# Designing a minibinder against a class GN sortase

Target, a class GN sortase from Alphaproteobacteria (possibly a single domain): MSRRRWLTRSAVLASAIGGLWLAGEGAWMAAKAELGQVLLQRAWDGNRDAPWSGADMSPLARLTAPALGVETIVLDSASGEAMAWGPGHVRGTALPGAPGLAAIAGHRDSHLAFLGDLGPGSEVVIERGGETHRFRVTGAEVVDSRTWRFPAERDGRPRLALSTCWPLDAQTPGPLRLIVHAEAIRA

Starting binder, a 66-residue minibinder: MSARDELWLLIFRLERQRDRDPDAAVEELERFWREHRDELTESQQRYYRRWAKRFRRVRERRRRRR

Here is the predicted structure of the unmutated complex.
Amino acid sequence: MSRRRWLTRSAVLASAIGGLWLAGEGAWMAAKAELGQVLLQRAWDGNRDAPWSGADMSPLARLTAPALGVETIVLDSASGEAMAWGPGHVRGTALPGAPGLAAIAGHRDSHLAFLGDLGPGSEVVIERGGETHRFRVTGAEVVDSRTWRFPAERDGRPRLALSTCWPLDAQTPGPLRLIVHAEAIRA
Amino acid sequence: MSARDELWLLIFRLERQRDRDPDAAVEELERFWREHRDELTESQQRYYRRWAKRFRRVRERRRRRR
Repeated sequence: MSRRRWLTRSAVLASAIGGLWLAGEGAWMAAKAELGQVLLQRAWDGNRDAPWSGADMSPLARLTAPALGVETIVLDSASGEAMAWGPGHVRGTALPGAPGLAAIAGHRDSHLAFLGDLGPGSEVVIERGGETHRFRVTGAEVVDSRTWRFPAERDGRPRLALSTCWPLDAQTPGPLRLIVHAEAIRA
Repeated sequence: MSARDELWLLIFRLERQRDRDPDAAVEELERFWREHRDELTESQQRYYRRWAKRFRRVRERRRRRR
């Protein structure tokens, strides 16, 4: 068998193994994103500060959209690293359910994709600190993230701002953000 | 901007005028449907129908008060 035929057969095998490995990587990355929320849910249920060893974020709240069957764990940080695993609380805003305006940010193609299925009057529920806070969607706006900032409001009726990239169907990054506004439902 | 994003923003805009002029709100929403329905997925069409039904209920309540 010539060296050239042997090298050709080895190259074909190496390419096939590489292709299978890359396909497995794509499936594993999707499974990791889902596993992250499962681990966050377990940490939430167990009242733990970290979802796994070495995590640099903690579960802060459980966010649900009951009519949509959506549930996600909100993290105490909206850093780029944290938002790979779940929506994050925007530092400097009120805690979700507290008096004032709480802002939560997340990716439009994962944990906050469901915003596109909300409309006026939709219910959103926050569980935090053993308490349940119900909110009703009141409006939405598109803002430019380069010039717009969440207000630092810490008084009055609890309010919620859910933020993600705009347009929702776009695949290209841009400066526009969608803000969905909700207000606490009085008991 | 996709038809889906346009529909979403339209729903929020029409909500602000729904009680003031429910006939106009329903007409504008139904015009959007006639012009854009083929650009929507099945899921997005279900979203349209859900919110259109709510706007039509407001119109019907207003018409009963006449």

The site has two neighbouring parts. One runs from target Gly116 to Pro120, beside strand residues Val137, Gly139 and Ala140. The other is the target loop from Trp166 to Asp169. The binder's N-terminus meets that loop, its helix 1 spans both parts, and its helix 3 lies along target Asp117 to Pro120.

All structures and outcomes here come from computation, and none has been measured by experiment. Each variant is built from and compared with the parent sequence, meaning the best design so far. Edits always refer to binder residues.

## Helix 3 and the binder's loops

Q: Does changing lysine 53 to alanine make the binder bind the target better?

A: Yes, predicted binding goes up. Neither residue at this helix 3 position keeps a steady contact with the target. The neighbouring binder Arg54 gains packing against target Pro120, so the benefit may be indirect, perhaps because alanine favors a helix and removes a charge from a highly basic stretch. Ala53 is carried forward.

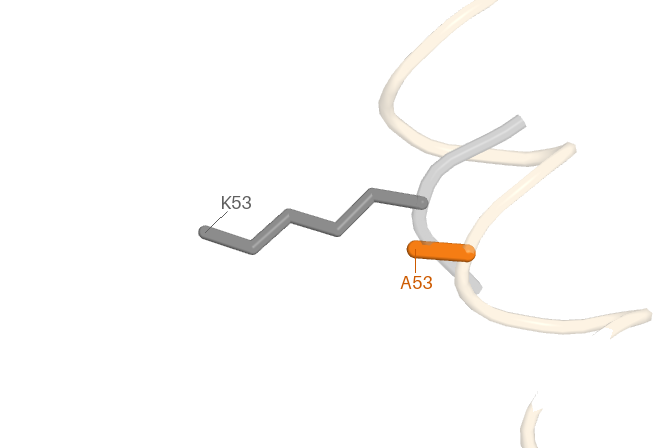
Lysine 53 to alanine, with no target residue near enough to draw; close-ups show old side chains in gray, new ones in orange and target residues in blue. In every panel, a dashed line is a polar contact in that particular model; a bond that most other predictions lack is treated as absent in the text.

Q: Is threonine 41 to serine beneficial, detrimental or neutral?

A: Neutral, as predicted. Both small polar residues sit in a binder loop without steadily touching the target. Elsewhere, binder Arg4 gains contact with target Leu168, while binder Asp5 loses a hydrogen bond to the backbone of target Asp169. Thr41 stays.

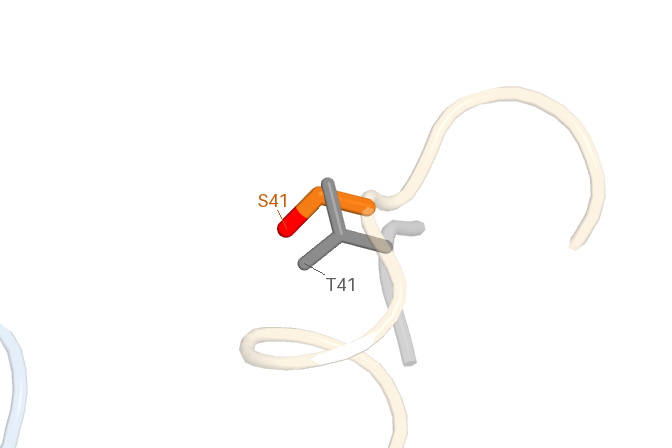
Threonine 41 to serine, with no target residue within drawing range.

Q: Do methionine 1 to leucine and tryptophan 51 to tyrosine together make the association less stable?

A: No, the modelled association becomes more stable. At the N-terminus, Leu1 keeps methionine's contact with target Trp166 and also reaches Pro167. In helix 3, Tyr51 gives up tryptophan's contact with target Leu118 but still lies against Gly119 and Pro120, and now hydrogen-bonds to the backbone of both, rather than Pro120 alone. Binder Arg54 loses its own bond to Pro120. Either the wider nonpolar contact or the added hydrogen bond could account for the gain. Both edits enter the parent sequence.

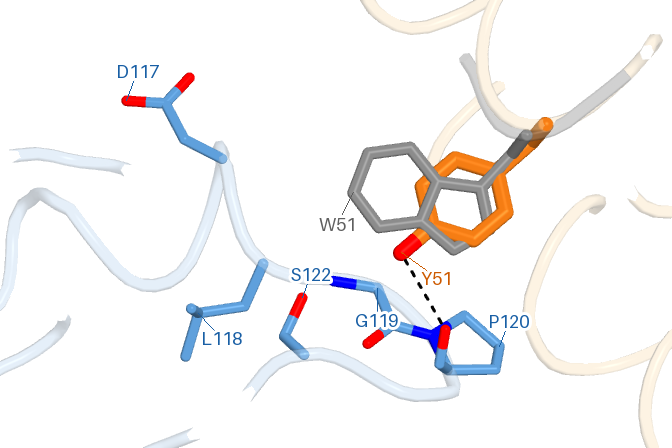
Tryptophan 51 to tyrosine, beside target Leu118, Gly119, Pro120 and Ser122.

Q: Is the tyrosine 47 to tryptophan variant an improvement over the parent sequence?

A: No, it is predicted to be a large step backward. Tyr47, in helix 3, rests against target Asp117 and Leu118 and hydrogen-bonds to the Leu118 backbone. Tryptophan only grazes this stretch, and binder Tyr51 and Arg54 lose contacts too. New polar contacts from binder Arg4 to target Gly116 and Asp117 do not compensate. The spot seems to suit a single ring tipped with a hydroxyl, and Tyr47 stays.

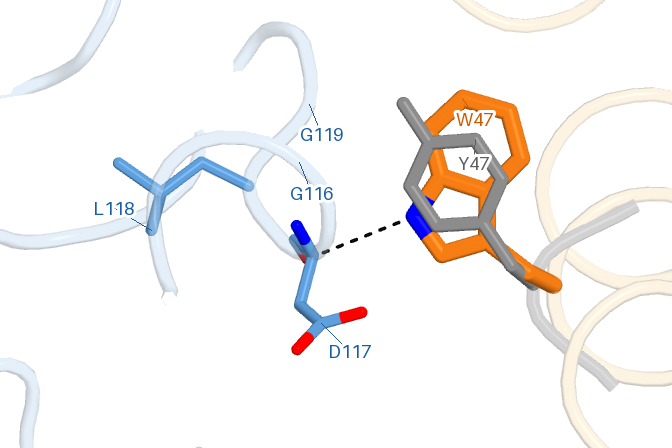
Tyrosine 47 to tryptophan, with target Gly116 through Gly119.

## Helix 1 and the N-terminus

Q: Does binding rise after isoleucine 11 is changed to leucine?

A: No, predicted binding falls sharply. Ile11, in helix 1, sits against target Pro120, whereas leucine hardly reaches it. Hydrogen bonds also rearrange, with binder Asp5, Trp8 and Tyr51 losing some and Arg4, Tyr51 and Arg54 gaining others. The two side chains are equally large and similarly nonpolar, so the position of the branch probably decides the fit. Ile11 stays.

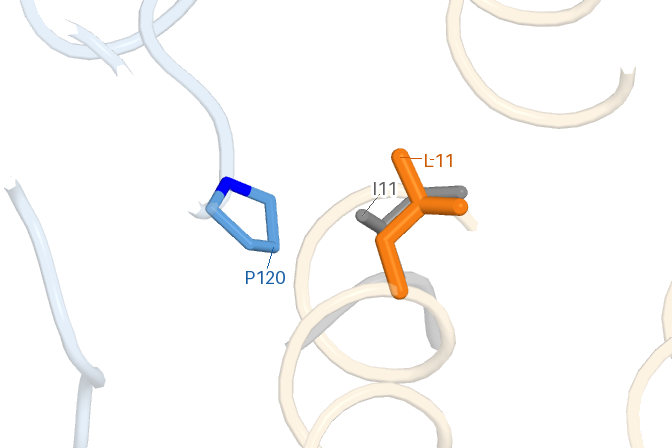
Isoleucine 11 to leucine, next to target Pro120.

Q: Do aspartate 5 to tryptophan and leucine 9 to methionine make the binder bind better?

A: No, it is predicted to bind far worse. In helix 1, Asp5 hydrogen-bonds to the backbone of target Leu168 and Asp169, despite the latter's like charge. Trp5 removes that repulsion, touches more of the target and bonds to Asp169 itself, but gives up the backbone bonds. Binder Arg4 moves its salt bridge from target Asp169 to Asp117, and binder Ser2 and Tyr47 lose packing. Met9 touches target Trp166 just as leucine does. The bulky ring may disturb the polar network, though the methionine cannot be cleared of blame. Neither edit is kept.

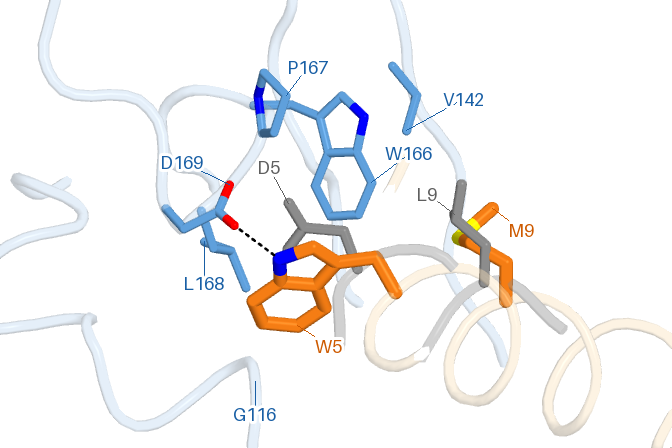
Aspartate 5 to tryptophan and leucine 9 to methionine, with target Gly116, Val142 and Trp166 through Asp169.

Q: Which label fits leucine 1 to asparagine: beneficial, detrimental or neutral?

A: Detrimental, by prediction. Leu1 covers target Trp166 and Pro167, nonpolar rings that the polar asparagine merely brushes. Binder Ser2, Arg4 and Asp5 also lose contacts with target Asp169, which suggests that a nonpolar first residue steadies the whole N-terminus. Leu1 stays.

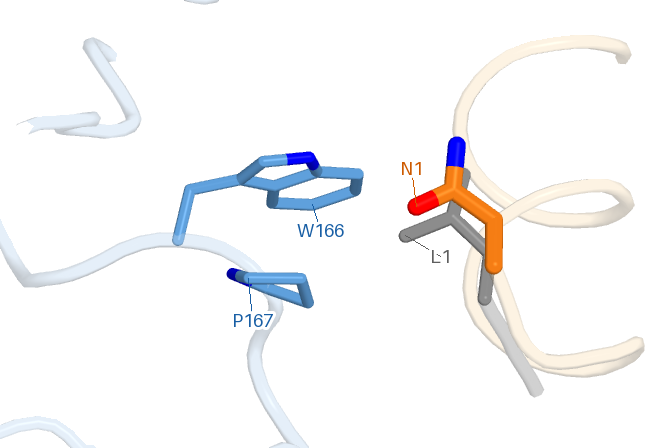
Leucine 1 to asparagine, beside target Trp166 and Pro167.

Q: Do arginine 4 to asparagine and arginine 16 to glutamine make the association less stable?

A: Yes, the computed association becomes much less stable. Both positions are in helix 1. Arg4 forms a salt bridge with target Asp169, which the short, neutral asparagine cannot replace. Arg16 only skims target Ala140, and Gln16 has no steady contact. Binder Arg54 also slips off target Pro120. The lost salt bridge is the likelier cause, but the edits are not tested separately. Both arginines stay.

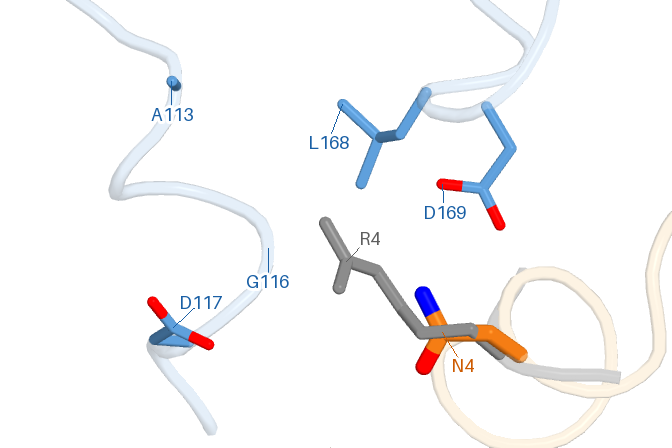
Arginine 4 to asparagine, with target Gly116, Asp117, Leu168 and Asp169 among the residues drawn.

Q: Is the tryptophan 8 to valine variant an improvement over the parent sequence?

A: Yes, it is a predicted improvement. Trp8, in helix 1, touches target Gly116, Ala140, Trp166, Leu178 and Val180 and hydrogen-bonds to the backbone of Leu115, Gly116 and Leu118. Valine keeps only the packing against Gly116. Binder Arg4 and Leu9 gain contact with target Leu168 and Val142, respectively, while binder Asp5 lets go of target Asp169. The contacts alone do not explain the gain; possibly the large ring is crowded and a compact residue lets the helix settle. Val8 is carried forward.

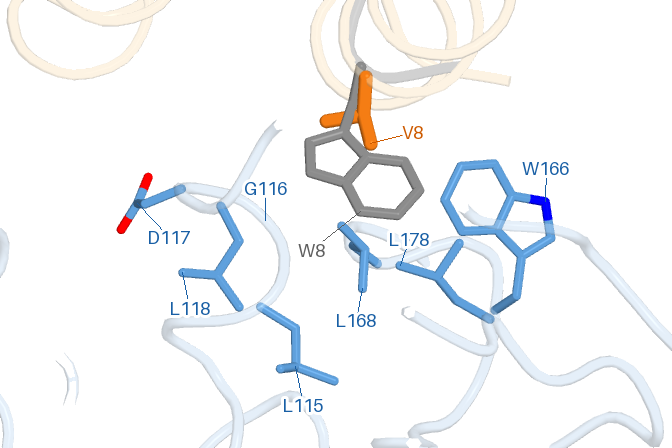
Tryptophan 8 to valine, near target Leu115 through Leu118, Trp166 and Leu178.

Q: Does binding rise after valine 8 to isoleucine and phenylalanine 12 to tyrosine?

A: Yes, predicted binding rises. Ile8 meets target Gly116 as valine does. Tyr12, a turn further along helix 1, covers the same patch as phenylalanine: target Gly119, Pro120, Val137, Gly139 and Ala140. No new hydrogen bond appears, and binder Arg4 loses its contact with target Leu168. Slightly larger side chains may fill the same spaces better, but the contacts do not show which edit helps. Both join the parent sequence.

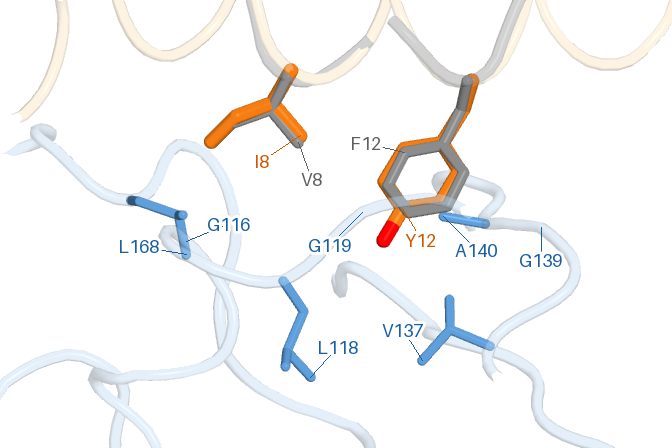
Phenylalanine 12 to tyrosine and valine 8 to isoleucine, facing target Gly116, Gly119, Val137, Gly139 and Ala140.

## Around target Gly116 to Pro120

Q: Do leucine 1 to methionine and tyrosine 12 to asparagine make the binder bind better?

A: No, modelled binding is far worse. Met1 keeps target Trp166 but loses Pro167. Asn12 gains a hydrogen bond to the backbone of target Ala140 but no longer covers Gly119 or Val137. Binder Ile11 and Arg54 both lose their packing against target Pro120, although Arg54 gains a bond to its backbone. A small amide is probably a poor substitute for a ring on this nonpolar patch, and the methionine may add to the loss. Neither edit is kept.

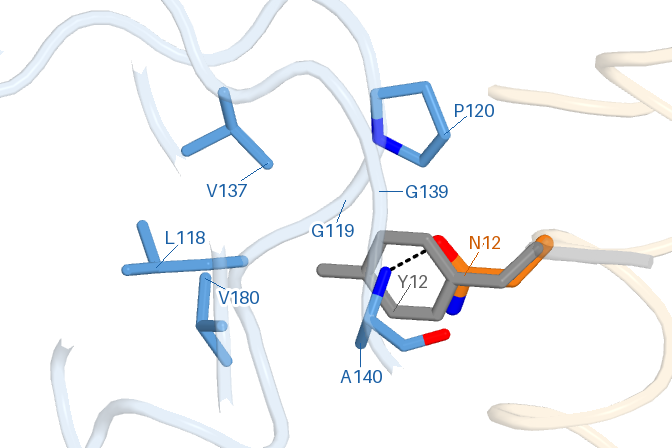
Tyrosine 12 to asparagine, with target Gly119, Pro120, Val137, Gly139 and Ala140.

Q: Is isoleucine 11 to tryptophan beneficial, detrimental or neutral?

A: Strongly detrimental, as computed. Tryptophan still touches target Pro120, but helix 3 suffers: binder Tyr47 loses packing with target Leu118, Tyr51 its hydrogen bond to Pro120, and Arg54 its packing there. The large ring plausibly crowds the place where both helices meet the target. As with leucine, nonpolar character alone seems insufficient. Ile11 stays.

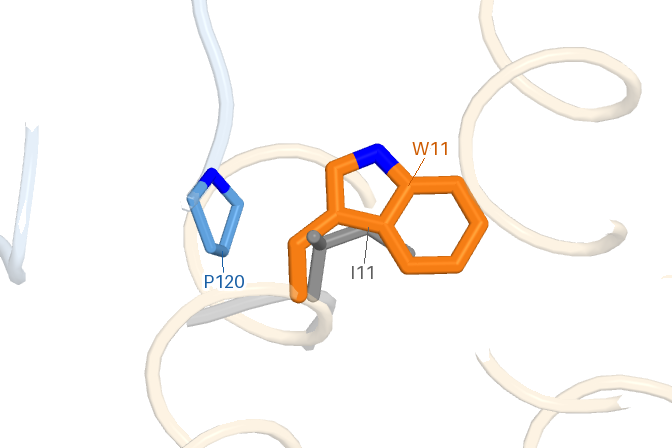
Isoleucine 11 to tryptophan, beside target Pro120.

Q: Do tyrosine 47 to phenylalanine and arginine 50 to tyrosine make the association less stable?

A: Yes, it is predicted to be far less stable. Phe47 still lies against target Asp117 and Leu118 but lacks the hydroxyl that bonds to the Leu118 backbone. Arg50, also in helix 3, hydrogen-bonds to the Asp117 backbone, whereas Tyr50 makes no lasting contact. The loss of these backbone bonds probably matters, though their shares cannot be separated. Tyr47 and Arg50 stay.

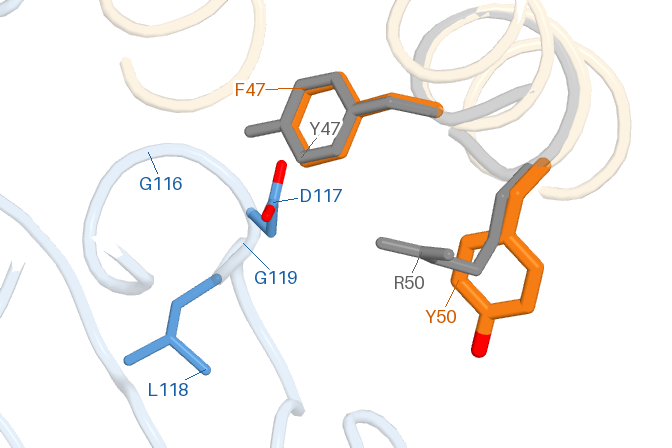
Tyrosine 47 to phenylalanine and arginine 50 to tyrosine, along target Gly116 through Gly119.

Q: Is the variant with serine 2 to tryptophan and tyrosine 51 to histidine an improvement over the parent sequence?

A: No, it is a major step backward in the prediction. Trp2 touches target Asp169 but loses serine's hydrogen bond to it. His51 keeps only a contact with target Gly119, losing the packing against Pro120 and tyrosine's backbone bonds. Histidine may be too short to span this stretch, but either edit could drive the decline. Neither is kept.

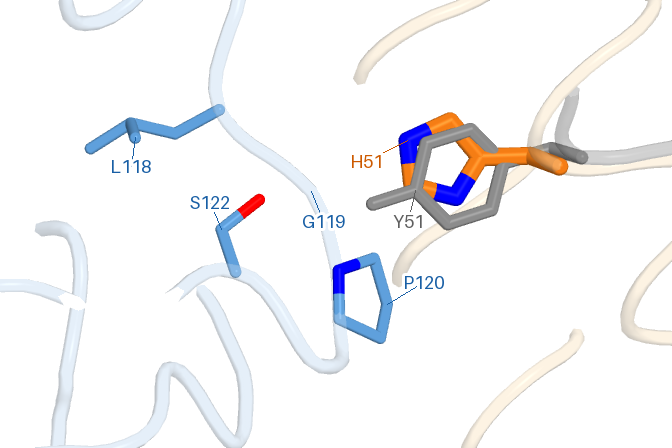
Tyrosine 51 to histidine, near target Leu118, Gly119, Pro120 and Ser122.

Q: Does binding rise after arginine 4 to glutamine and isoleucine 11 to arginine?

A: No, predicted binding falls steeply. The variant cannot be placed reliably on the target, so its contacts are unknown. Gln4 lacks the charge for the parent's salt bridge with target Asp169, and Arg11 puts a long, charged chain where isoleucine meets target Pro120. Either could be costly, and neither is kept.

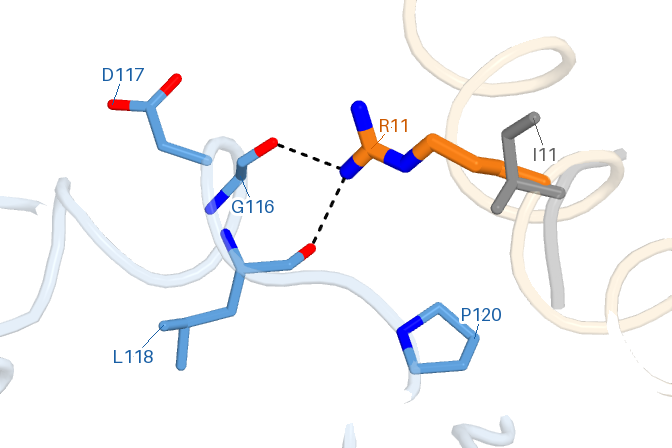
Isoleucine 11 to arginine, with target Gly116, Asp117, Leu118 and Pro120.

Q: Does isoleucine 8 to threonine make the binder bind better?

A: No, it is predicted to bind worse. Threonine makes only glancing contact with target Gly116, and binder Arg54 loses its packing against target Pro120. Since threonine resembles valine in shape but carries a hydroxyl, the position appears to prefer a side chain that is nonpolar as well as compact. Ile8 stays.

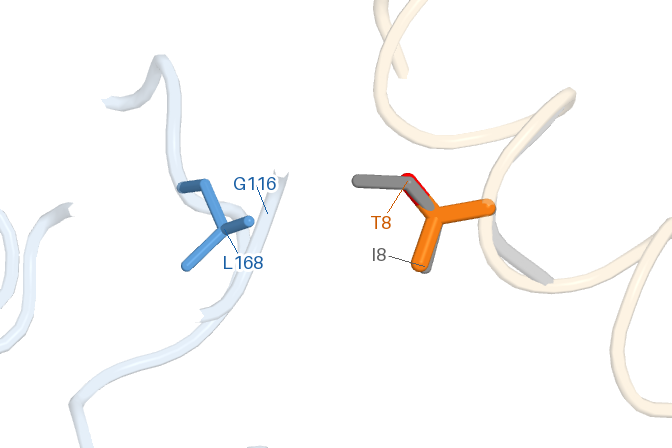
Isoleucine 8 to threonine, near target Gly116 and Leu168.

## What this target wants from a binder

The best design is the variant that introduces Ile8 and Tyr12, and it also carries Leu1, Tyr51 and Ala53. It is predicted to bind far better than the starting binder, with a confidently modelled interface.

Its sequence: LSARDELILLIYRLERQRDRDPDAAVEELERFWREHRDELTESQQRYYRRYAARFRRVRERRRRRR

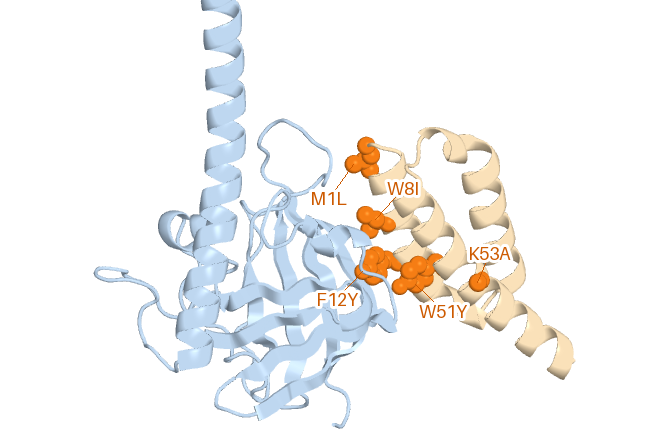
The whole final complex, with the target in pale blue, the binder in pale orange and the side chains that differ from the start as orange spheres.

At the target's Trp166 to Asp169 loop, the predictions favor a nonpolar binder Leu1 against Trp166 and Pro167, with Leu9 against Trp166 and Val142. Between them sits a polar set: Ser2 and Arg4 engage target Asp169, and Asp5 bonds to the Leu168 backbone. The evidence for Ser2, Arg4, Asp5 and Leu9 comes only from paired edits.

Further along helix 1, they favor a compact, branched, nonpolar residue at position 8 against target Gly116, isoleucine at 11 against Pro120, and an aromatic ring at 12 over the patch around Gly139. In helix 3, they favor side chains that hydrogen-bond to the target backbone from Asp117 to Pro120, namely Tyr47, Arg50 and Tyr51, with alanine at the non-contacting position 53.

The predictions argue against tryptophan at binder positions 8, 11 and 47, leucine at 11, and small polar residues at 1 and 8. With less certainty, they also argue against losing the charge at 4, the ring at 12 or the backbone bonds of helix 3. On this surface, they favor a close fit over a bigger side chain with more contacts.